# Reading a nanobody interface on 7-alpha-hydroxysteroid dehydrogenase

The surface this nanobody covers is a mix of textures. Part is a loop region rich in proline and glycine, part is a greasy patch lined by helix side chains, and charged residues, several of them arginines, are scattered around both. A binder here has to fill the greasy parts while keeping its charges in sensible places.

The target is a bacterial 7-alpha-hydroxysteroid dehydrogenase, an enzyme family known for acting on bile acids. Every structure and every outcome below comes from computer prediction; none has been measured in the lab.

Target sequence: MDLGIRGKIALVTGASQGIGRAIALGLAQEGARVLAVARSAEKLEHLVHEIKASGGEAKAIPTDLGKSEELEGLLAQIQPFGPIELFLANTGGPRPSPAQELSPMDFRQAAENLLYPLVRLMEGLLPGMKAQGFGRVLAITSLAVKEPIENLALSNTLRAAVTGYLKTLSREVAPHGITVNTLAPGYTLTERVAEVFEYRAKQQGTSLEAALAQQAQQIPTGRLGRPEEIADVALFLLSSRSSYLTGQTVVVDGGFTRSLL

Starting nanobody sequence: QVQLVESGGGLVQAGGSLRLSCAASGYISSSYEMGWFRQAPGKEREGVAAMFPNGGSILYADSVKGRFTISRDKGKNTVYLQMDSLKPEDTATYYCAAAYLDADYDASIHWGQGTQVTVSS

Residue numbers simply count along each chain, so they are not standard antibody numbering.

In the starting design, CDR1 lies near target residues R95, P96 and N151, and the binder's E33 forms a salt bridge with the target's R200. CDR3 does much of the remaining work. Its L101 sits among target residues Y187, V193, F197 and R200, while its acids D104 and D106 pair with target arginines R159 and R192. Each step below changes the working design, which is replaced only when a new version ranks better.

## Step 1: Y27->E, E33->I, L101->F and Y105->W

This set of swaps ranks far worse than the starting design, so the working design stays as it is. Before the change, Y27 rests on the target's R95, E33 pairs with R200, L101 fills the greasy patch, and Y105 touches I19 and P185. The model gives no reliable placement for the altered binder, so its new contacts can't be read. One likely cost is E33->I, since isoleucine has no charge to offer R200, but the four swaps can't be separated.

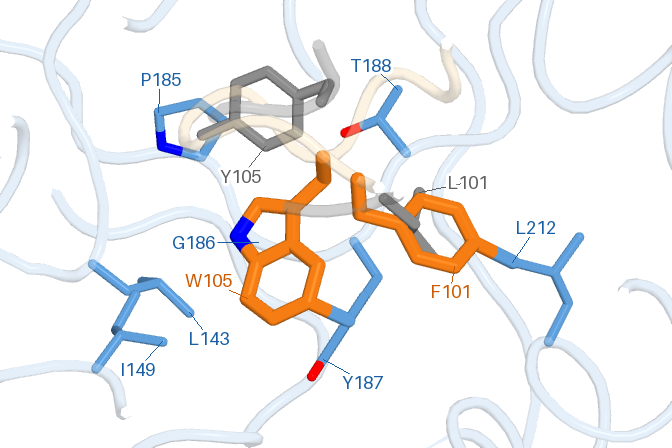
Y105->W and L101->F in close-up, with the old side chains in gray, the new ones in orange and target residues including L143, P185, Y187 and T188 in blue. Here and below, any dashes link polar atoms that lie close in one sampled model; the text goes by what most predictions agree on, which may be fewer bonds.

## Step 2: D104->S and D106->E

With these two swaps, predicted binding is far stronger, and both enter the working design. D104 had a salt bridge with the target's R159 and hydrogen bonds to S142 and S155. The smaller S104 instead touches L143 and hydrogen-bonds to the backbone of P185. E106 gives up the old pairing with R192, takes over R159, and adds a hydrogen bond to the backbone of G93. Glutamate is one carbon longer than aspartate, which may help it serve R159 from this position. The pair is tested together, so neither swap earns the credit alone.

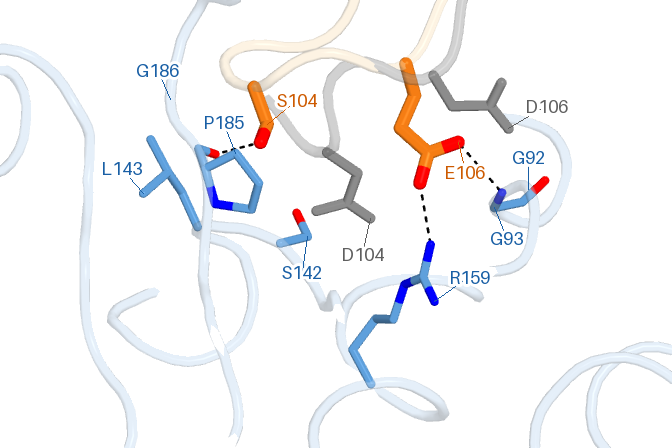
D104->S and D106->E, shown with target residues G93, S142, L143, R159 and P185.

## Step 3: L59->F and L101->G

The result is predicted to bind far more weakly, and neither swap is kept. F59 actually gains contact, resting on the target's Q203 and Q204 where L59 made only slight contact. At 101, leucine's contacts with Y187, V193 and F197 vanish, leaving a hydrogen bond from the glycine's backbone to R200. Glycine has no side chain to fill a greasy patch, which probably explains much of the drop.

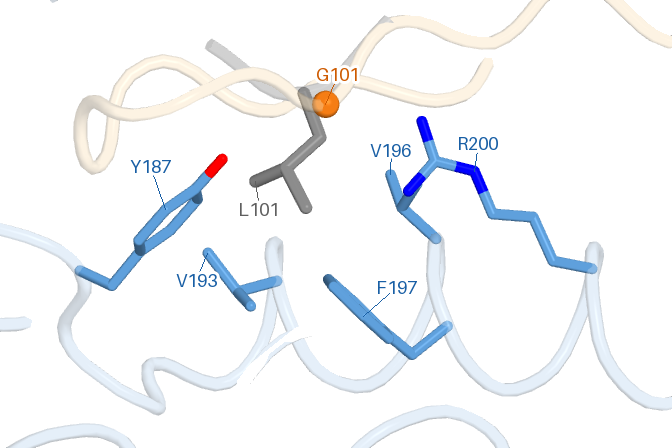
L101->G against target residues Y187, V193, V196, F197 and R200.

## Step 4: G26->A, N54->S, Y105->R and E106->F

This combination ranks worse, and the working design is unchanged. R105 finds new hydrogen bonds, including one to the target's N90, but it also brings a positive charge close to the positive R159. F106 lies against G93, P94, R95 and P96, yet it can't replace the salt bridge that E106 made with R159. Swapping a negative charge for a neutral ring while adding a positive one nearby is a plausible reason for the loss. The changes at 26 and 54 remove only slight contacts.

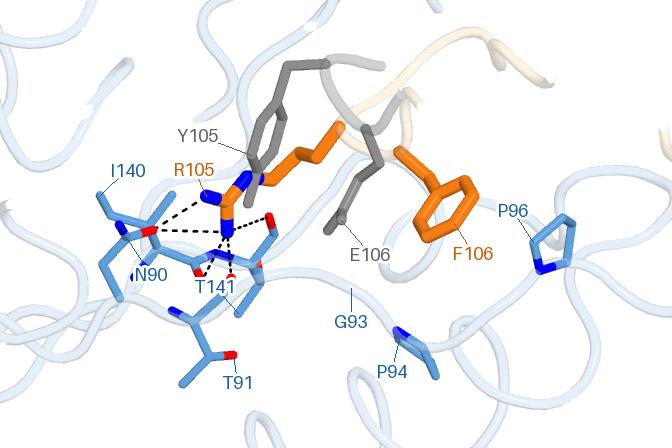
Y105->R and E106->F beside target residues N90, T91, G93, P96 and T141.

## Step 5: S30->T, S31->A and A103->P

Here predicted binding is stronger, and all three swaps join the working design. T30 keeps its hydrogen bonds to the target's E101 and adds contact with it. A31 loses a hydrogen bond to the backbone of N151 but still touches P96 and N151. P103 meets the same target residues as A103 did: I149, Y187 and F256. Proline is more rigid than alanine, so it may help hold the loop in shape, though the contacts alone don't show this or say which swap matters most.

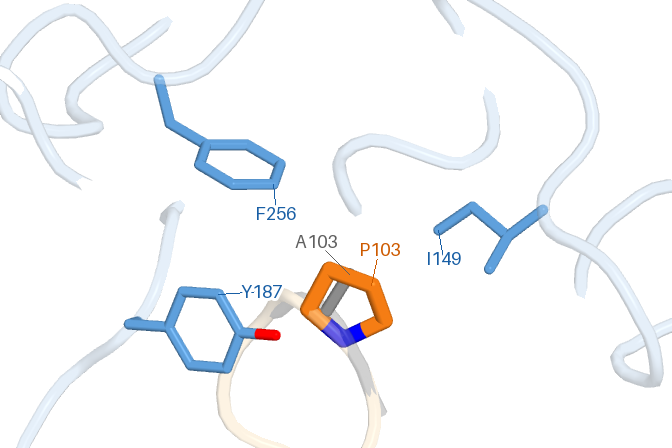
A103->P facing target residues I149, Y187 and F256.

## Step 6: E106->D and A107->I

The pair is expected to reduce affinity by a large margin, so E106 and A107 remain. D106 keeps both the salt bridge with the target's R159 and the hydrogen bond to the backbone of G93, so the contacts at 106 don't explain the fall. I107 still touches R192 and V196 but loses V193. Nearby, the binder's L101 loses Y187, V193 and F197 and touches Y199 instead. Isoleucine is much bulkier than alanine, and crowding at 107 could be what disturbs L101.

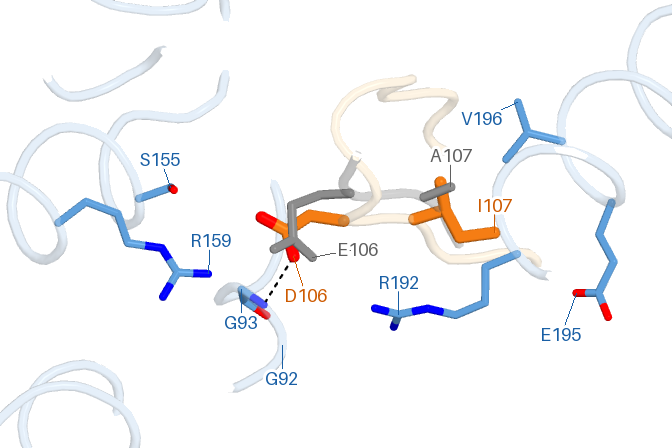
E106->D and A107->I near target residues G93, S155, R159, R192 and V196.

## Step 7: Y100->V, P103->Y, A107->P and S108->Q

This version ranks far worse, and none of its swaps is carried forward. V100 still touches the target's P96, and P107 keeps the contacts of A107. Y103, however, touches only Y187, losing I149 and F256. L101 again gives up Y187, V193 and F197 for Y199. The lost greasy contact around 101 and 103 fits the weaker prediction, but the four swaps can't be told apart.

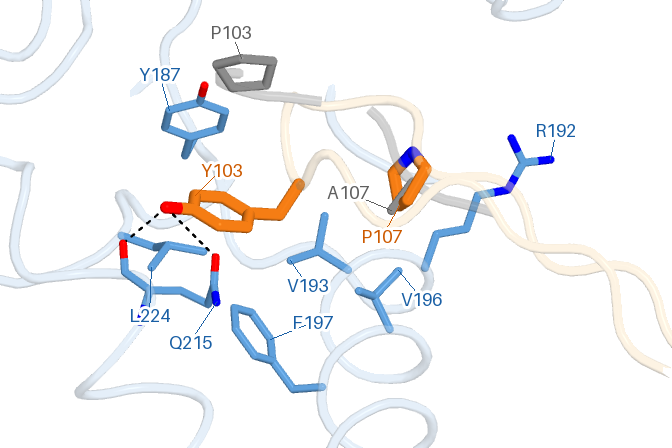
P103->Y and A107->P with target residues Y187, R192, V193, V196 and F197.

## Step 8: G26->V, A31->D, N54->T and P103->S

Predicted binding is far weaker with this set, and the working design holds. D31 gains a hydrogen bond to the target's N151 but loses P96. T54 loses the hydrogen bond that N54 made to E150. S103 makes only slight contact where P103 had rested on I149, Y187 and F256. Further along, T30 loses its hydrogen bonds to E101. Serine is small and polar, so it is probably a poor substitute for proline against these largely greasy neighbors.

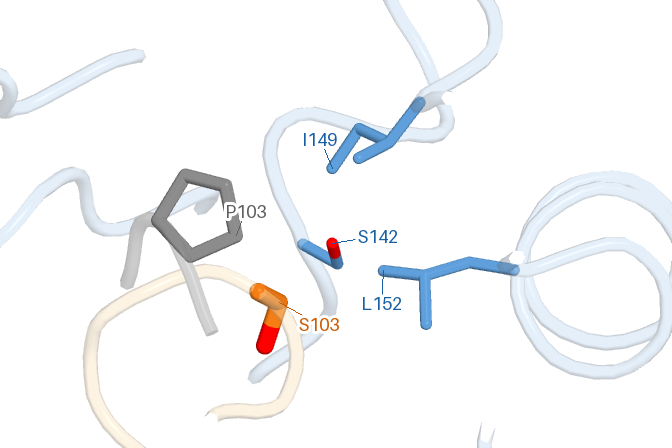
P103->S alongside target residues S142, I149 and L152.

## Step 9: Y27->M, G35->S and S108->K

These swaps rank worse together, and all three are set aside. M27 keeps contact with the target's R95, including the hydrogen bond from its own backbone. S35 even gains a hydrogen bond to Y199. K108, though, places a positive charge near the positive R192, and that repulsion is a reasonable suspect. The binder also loses a hydrogen bond from the backbone of A49 to Q203.

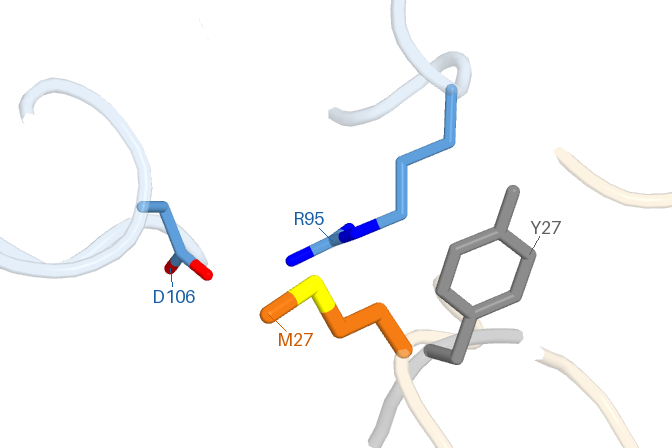
Y27->M beside target residues R95 and D106.

## Step 10: L101->F and S104->E

The change is predicted to bind far more weakly, so L101 and S104 stay. E104 looks good on paper: it forms a salt bridge with the target's R159 and hydrogen bonds to S142 and S155, much as the original D104 did. F101 still touches Y187, V193 and F197, but swaps R200 for Q215. Meanwhile, P103 loses F256 and N54 loses its hydrogen bond to E150. A second acid beside E106 may be unwelcome because like charges repel, but the contacts don't settle the matter.

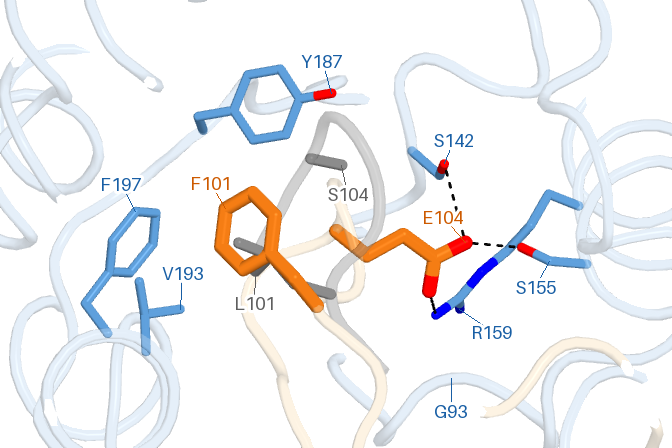
L101->F and S104->E with target residues S142, S155, R159, Y187 and F197.

## Step 11: I28->T, F52->M, Y105->G and I109->V

This set ranks better, and all four swaps enter the working design. Y105 had touched the target's I19, I140 and P185 and hydrogen-bonded to the backbone of T141; G105 makes only slight contact. V109 keeps every neighbor of I109: E195, V196 and Y199. Position 52 touches nothing before or after, and T28 just reaches E101. S104 now hydrogen-bonds to S142. Removing the large tyrosine may give the loop room to settle, but that is only an inference, since the swap arrives with three others.

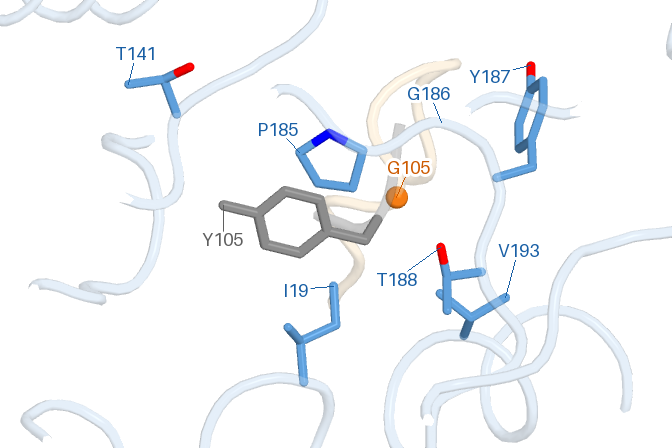
Y105->G near target residues I19, T141, P185, Y187 and V193.

## Step 12: G35->D, N54->Y, Y100->F and A107->S

The outcome is far worse, and the working design is kept. D35 gains contact and a hydrogen bond with the target's Y199. F100 keeps P96 but loses L152, while S107 still touches R192 and V193. Y54 makes only slight contact with N151, whereas N54 had hydrogen-bonded to both E150 and N151. Losing those polar links probably contributes, though it may not account for so large a fall.

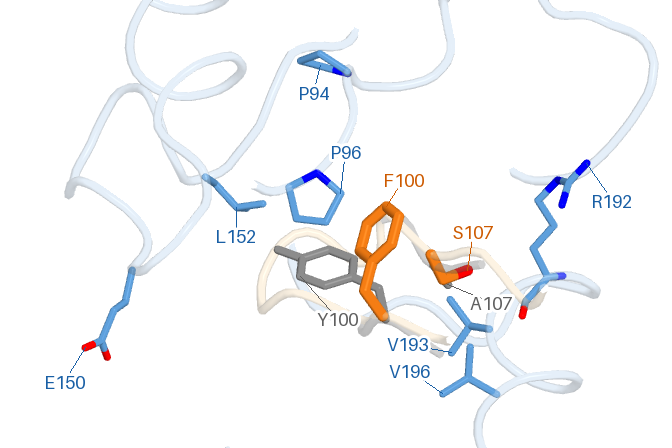
Y100->F and A107->S around target residues P96, E150, L152, R192 and V193.

## Step 13: A99->V, Y100->K, A107->M and V109->Y

Predicted binding is far weaker, and nothing here is retained. The model can't place this binder dependably, so only the old contacts are informative: A99 on the target's Y199, Y100 on P96 and L152, A107 on R192 and V193, and V109 on E195, V196 and Y199. All four swaps install larger or longer side chains at positions already in contact, so crowding is a fair guess.

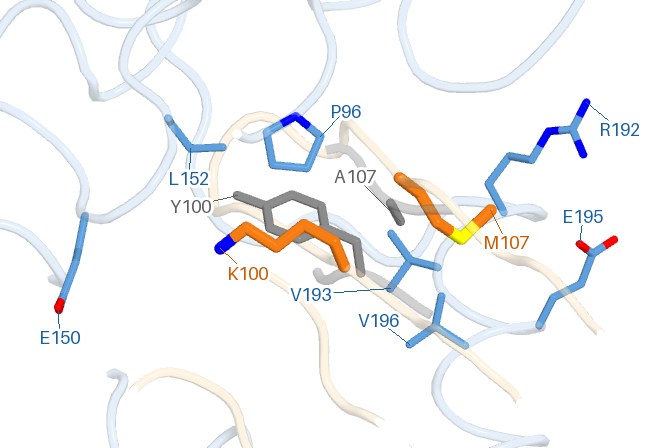
Y100->K and A107->M near target residues P96, L152, R192, V193 and V196.

## Step 14: P53->L and A107->L

This pair ranks far worse, leaving P53 and A107 in place. Again the predicted placement is too uncertain to read new contacts. P53 touches no target residue beforehand, while A107 rests on R192 and V193. Leucine is considerably larger than alanine, so a tight fit at 107 is the likelier trouble, though P53->L can't be cleared.

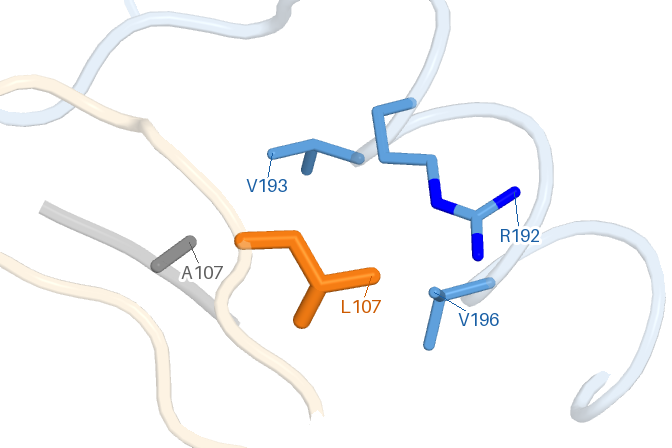
A107->L facing target residues R192, V193 and V196.

## Step 15: T28->S, T30->Y and L101->F

The trio is expected to reduce affinity, and the working design does not change. S28 gains a hydrogen bond to the target's E101, while Y30 makes only slight contact with P98. F101 keeps Y187, V193 and F197, loses V196, and reaches R200 and Q215. Elsewhere, S104 loses its hydrogen bond to S142 and E106 its salt bridge with R159. Those polar losses fit the result, but which swap causes them is unclear.

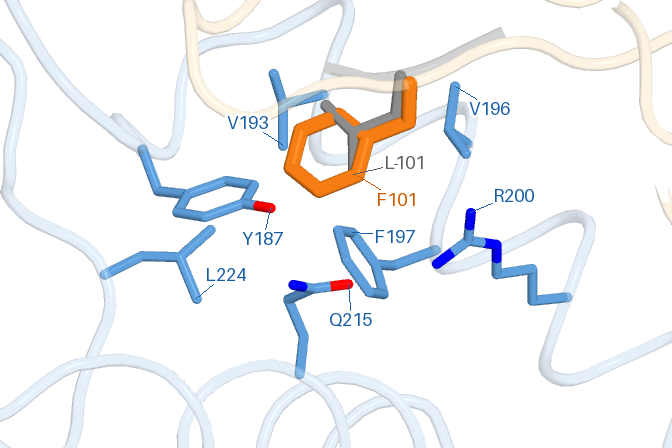
L101->F among target residues Y187, V193, V196, F197, R200 and Q215.

## The best design

The overall best is the working design from step 11, predicted to bind far more tightly than the start. It combines the swaps from steps 2, 5 and 11.

Final nanobody sequence: QVQLVESGGGLVQAGGSLRLSCAASGYTSTAYEMGWFRQAPGKEREGVAAMMPNGGSILYADSVKGRFTISRDKGKNTVYLQMDSLKPEDTATYYCAAAYLDPSGEASVHWGQGTQVTVSS

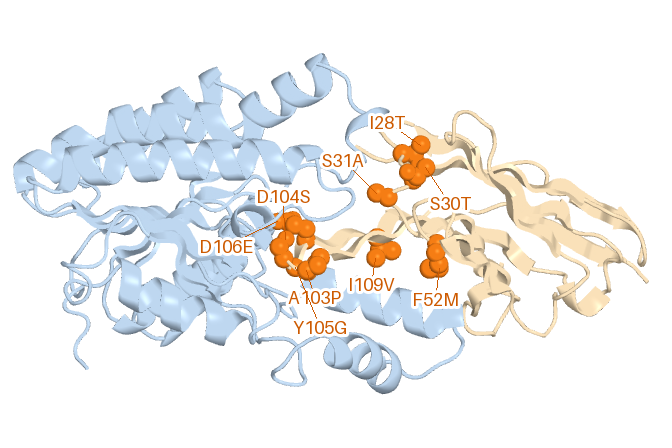
The whole final complex, with the target in pale blue, the binder in pale orange and the side chains that differ from the start as orange spheres.

## What this target wants from a binder

The predictions favor a medium-sized greasy side chain at binder position 101, set among the target's Y187, V193, V196 and F197. Leucine survives every step; glycine and phenylalanine appear only in losing sets, always with company. Next to it, position 107 seems to want alanine. Isoleucine, proline, serine, methionine and leucine all fall in far weaker designs, though never alone, and serine shows that size can't be the whole story.

At 106, an acid suits the target's R159, and glutamate is the favored one. Aspartate keeps the same contacts in step 6 yet loses alongside A107->I, so its own effect is unresolved. Position 104 favors small, polar serine over a second acid, even one that reaches R159. Proline at 103 fits the target's I149, Y187 and F256, while 105 does best as glycine, with its bulky alternatives found only in weaker designs.

Around the edge, keep N54 for its hydrogen bonds to the target's E150 and N151, Y100 for P96 and L152, and E33 for its salt bridge with R200. Replacements at all three appear only in losing combinations. Small A31 is favored beside P96 and N151, and V109 is comfortable against V196 and Y199.

What to avoid is extra positive charge near the target's R159 or R192, and bulk where CDR3 already fits closely. New contacts alone are a poor guide: several weaker designs gain hydrogen bonds, and one even gains a salt bridge, while disturbing contacts elsewhere.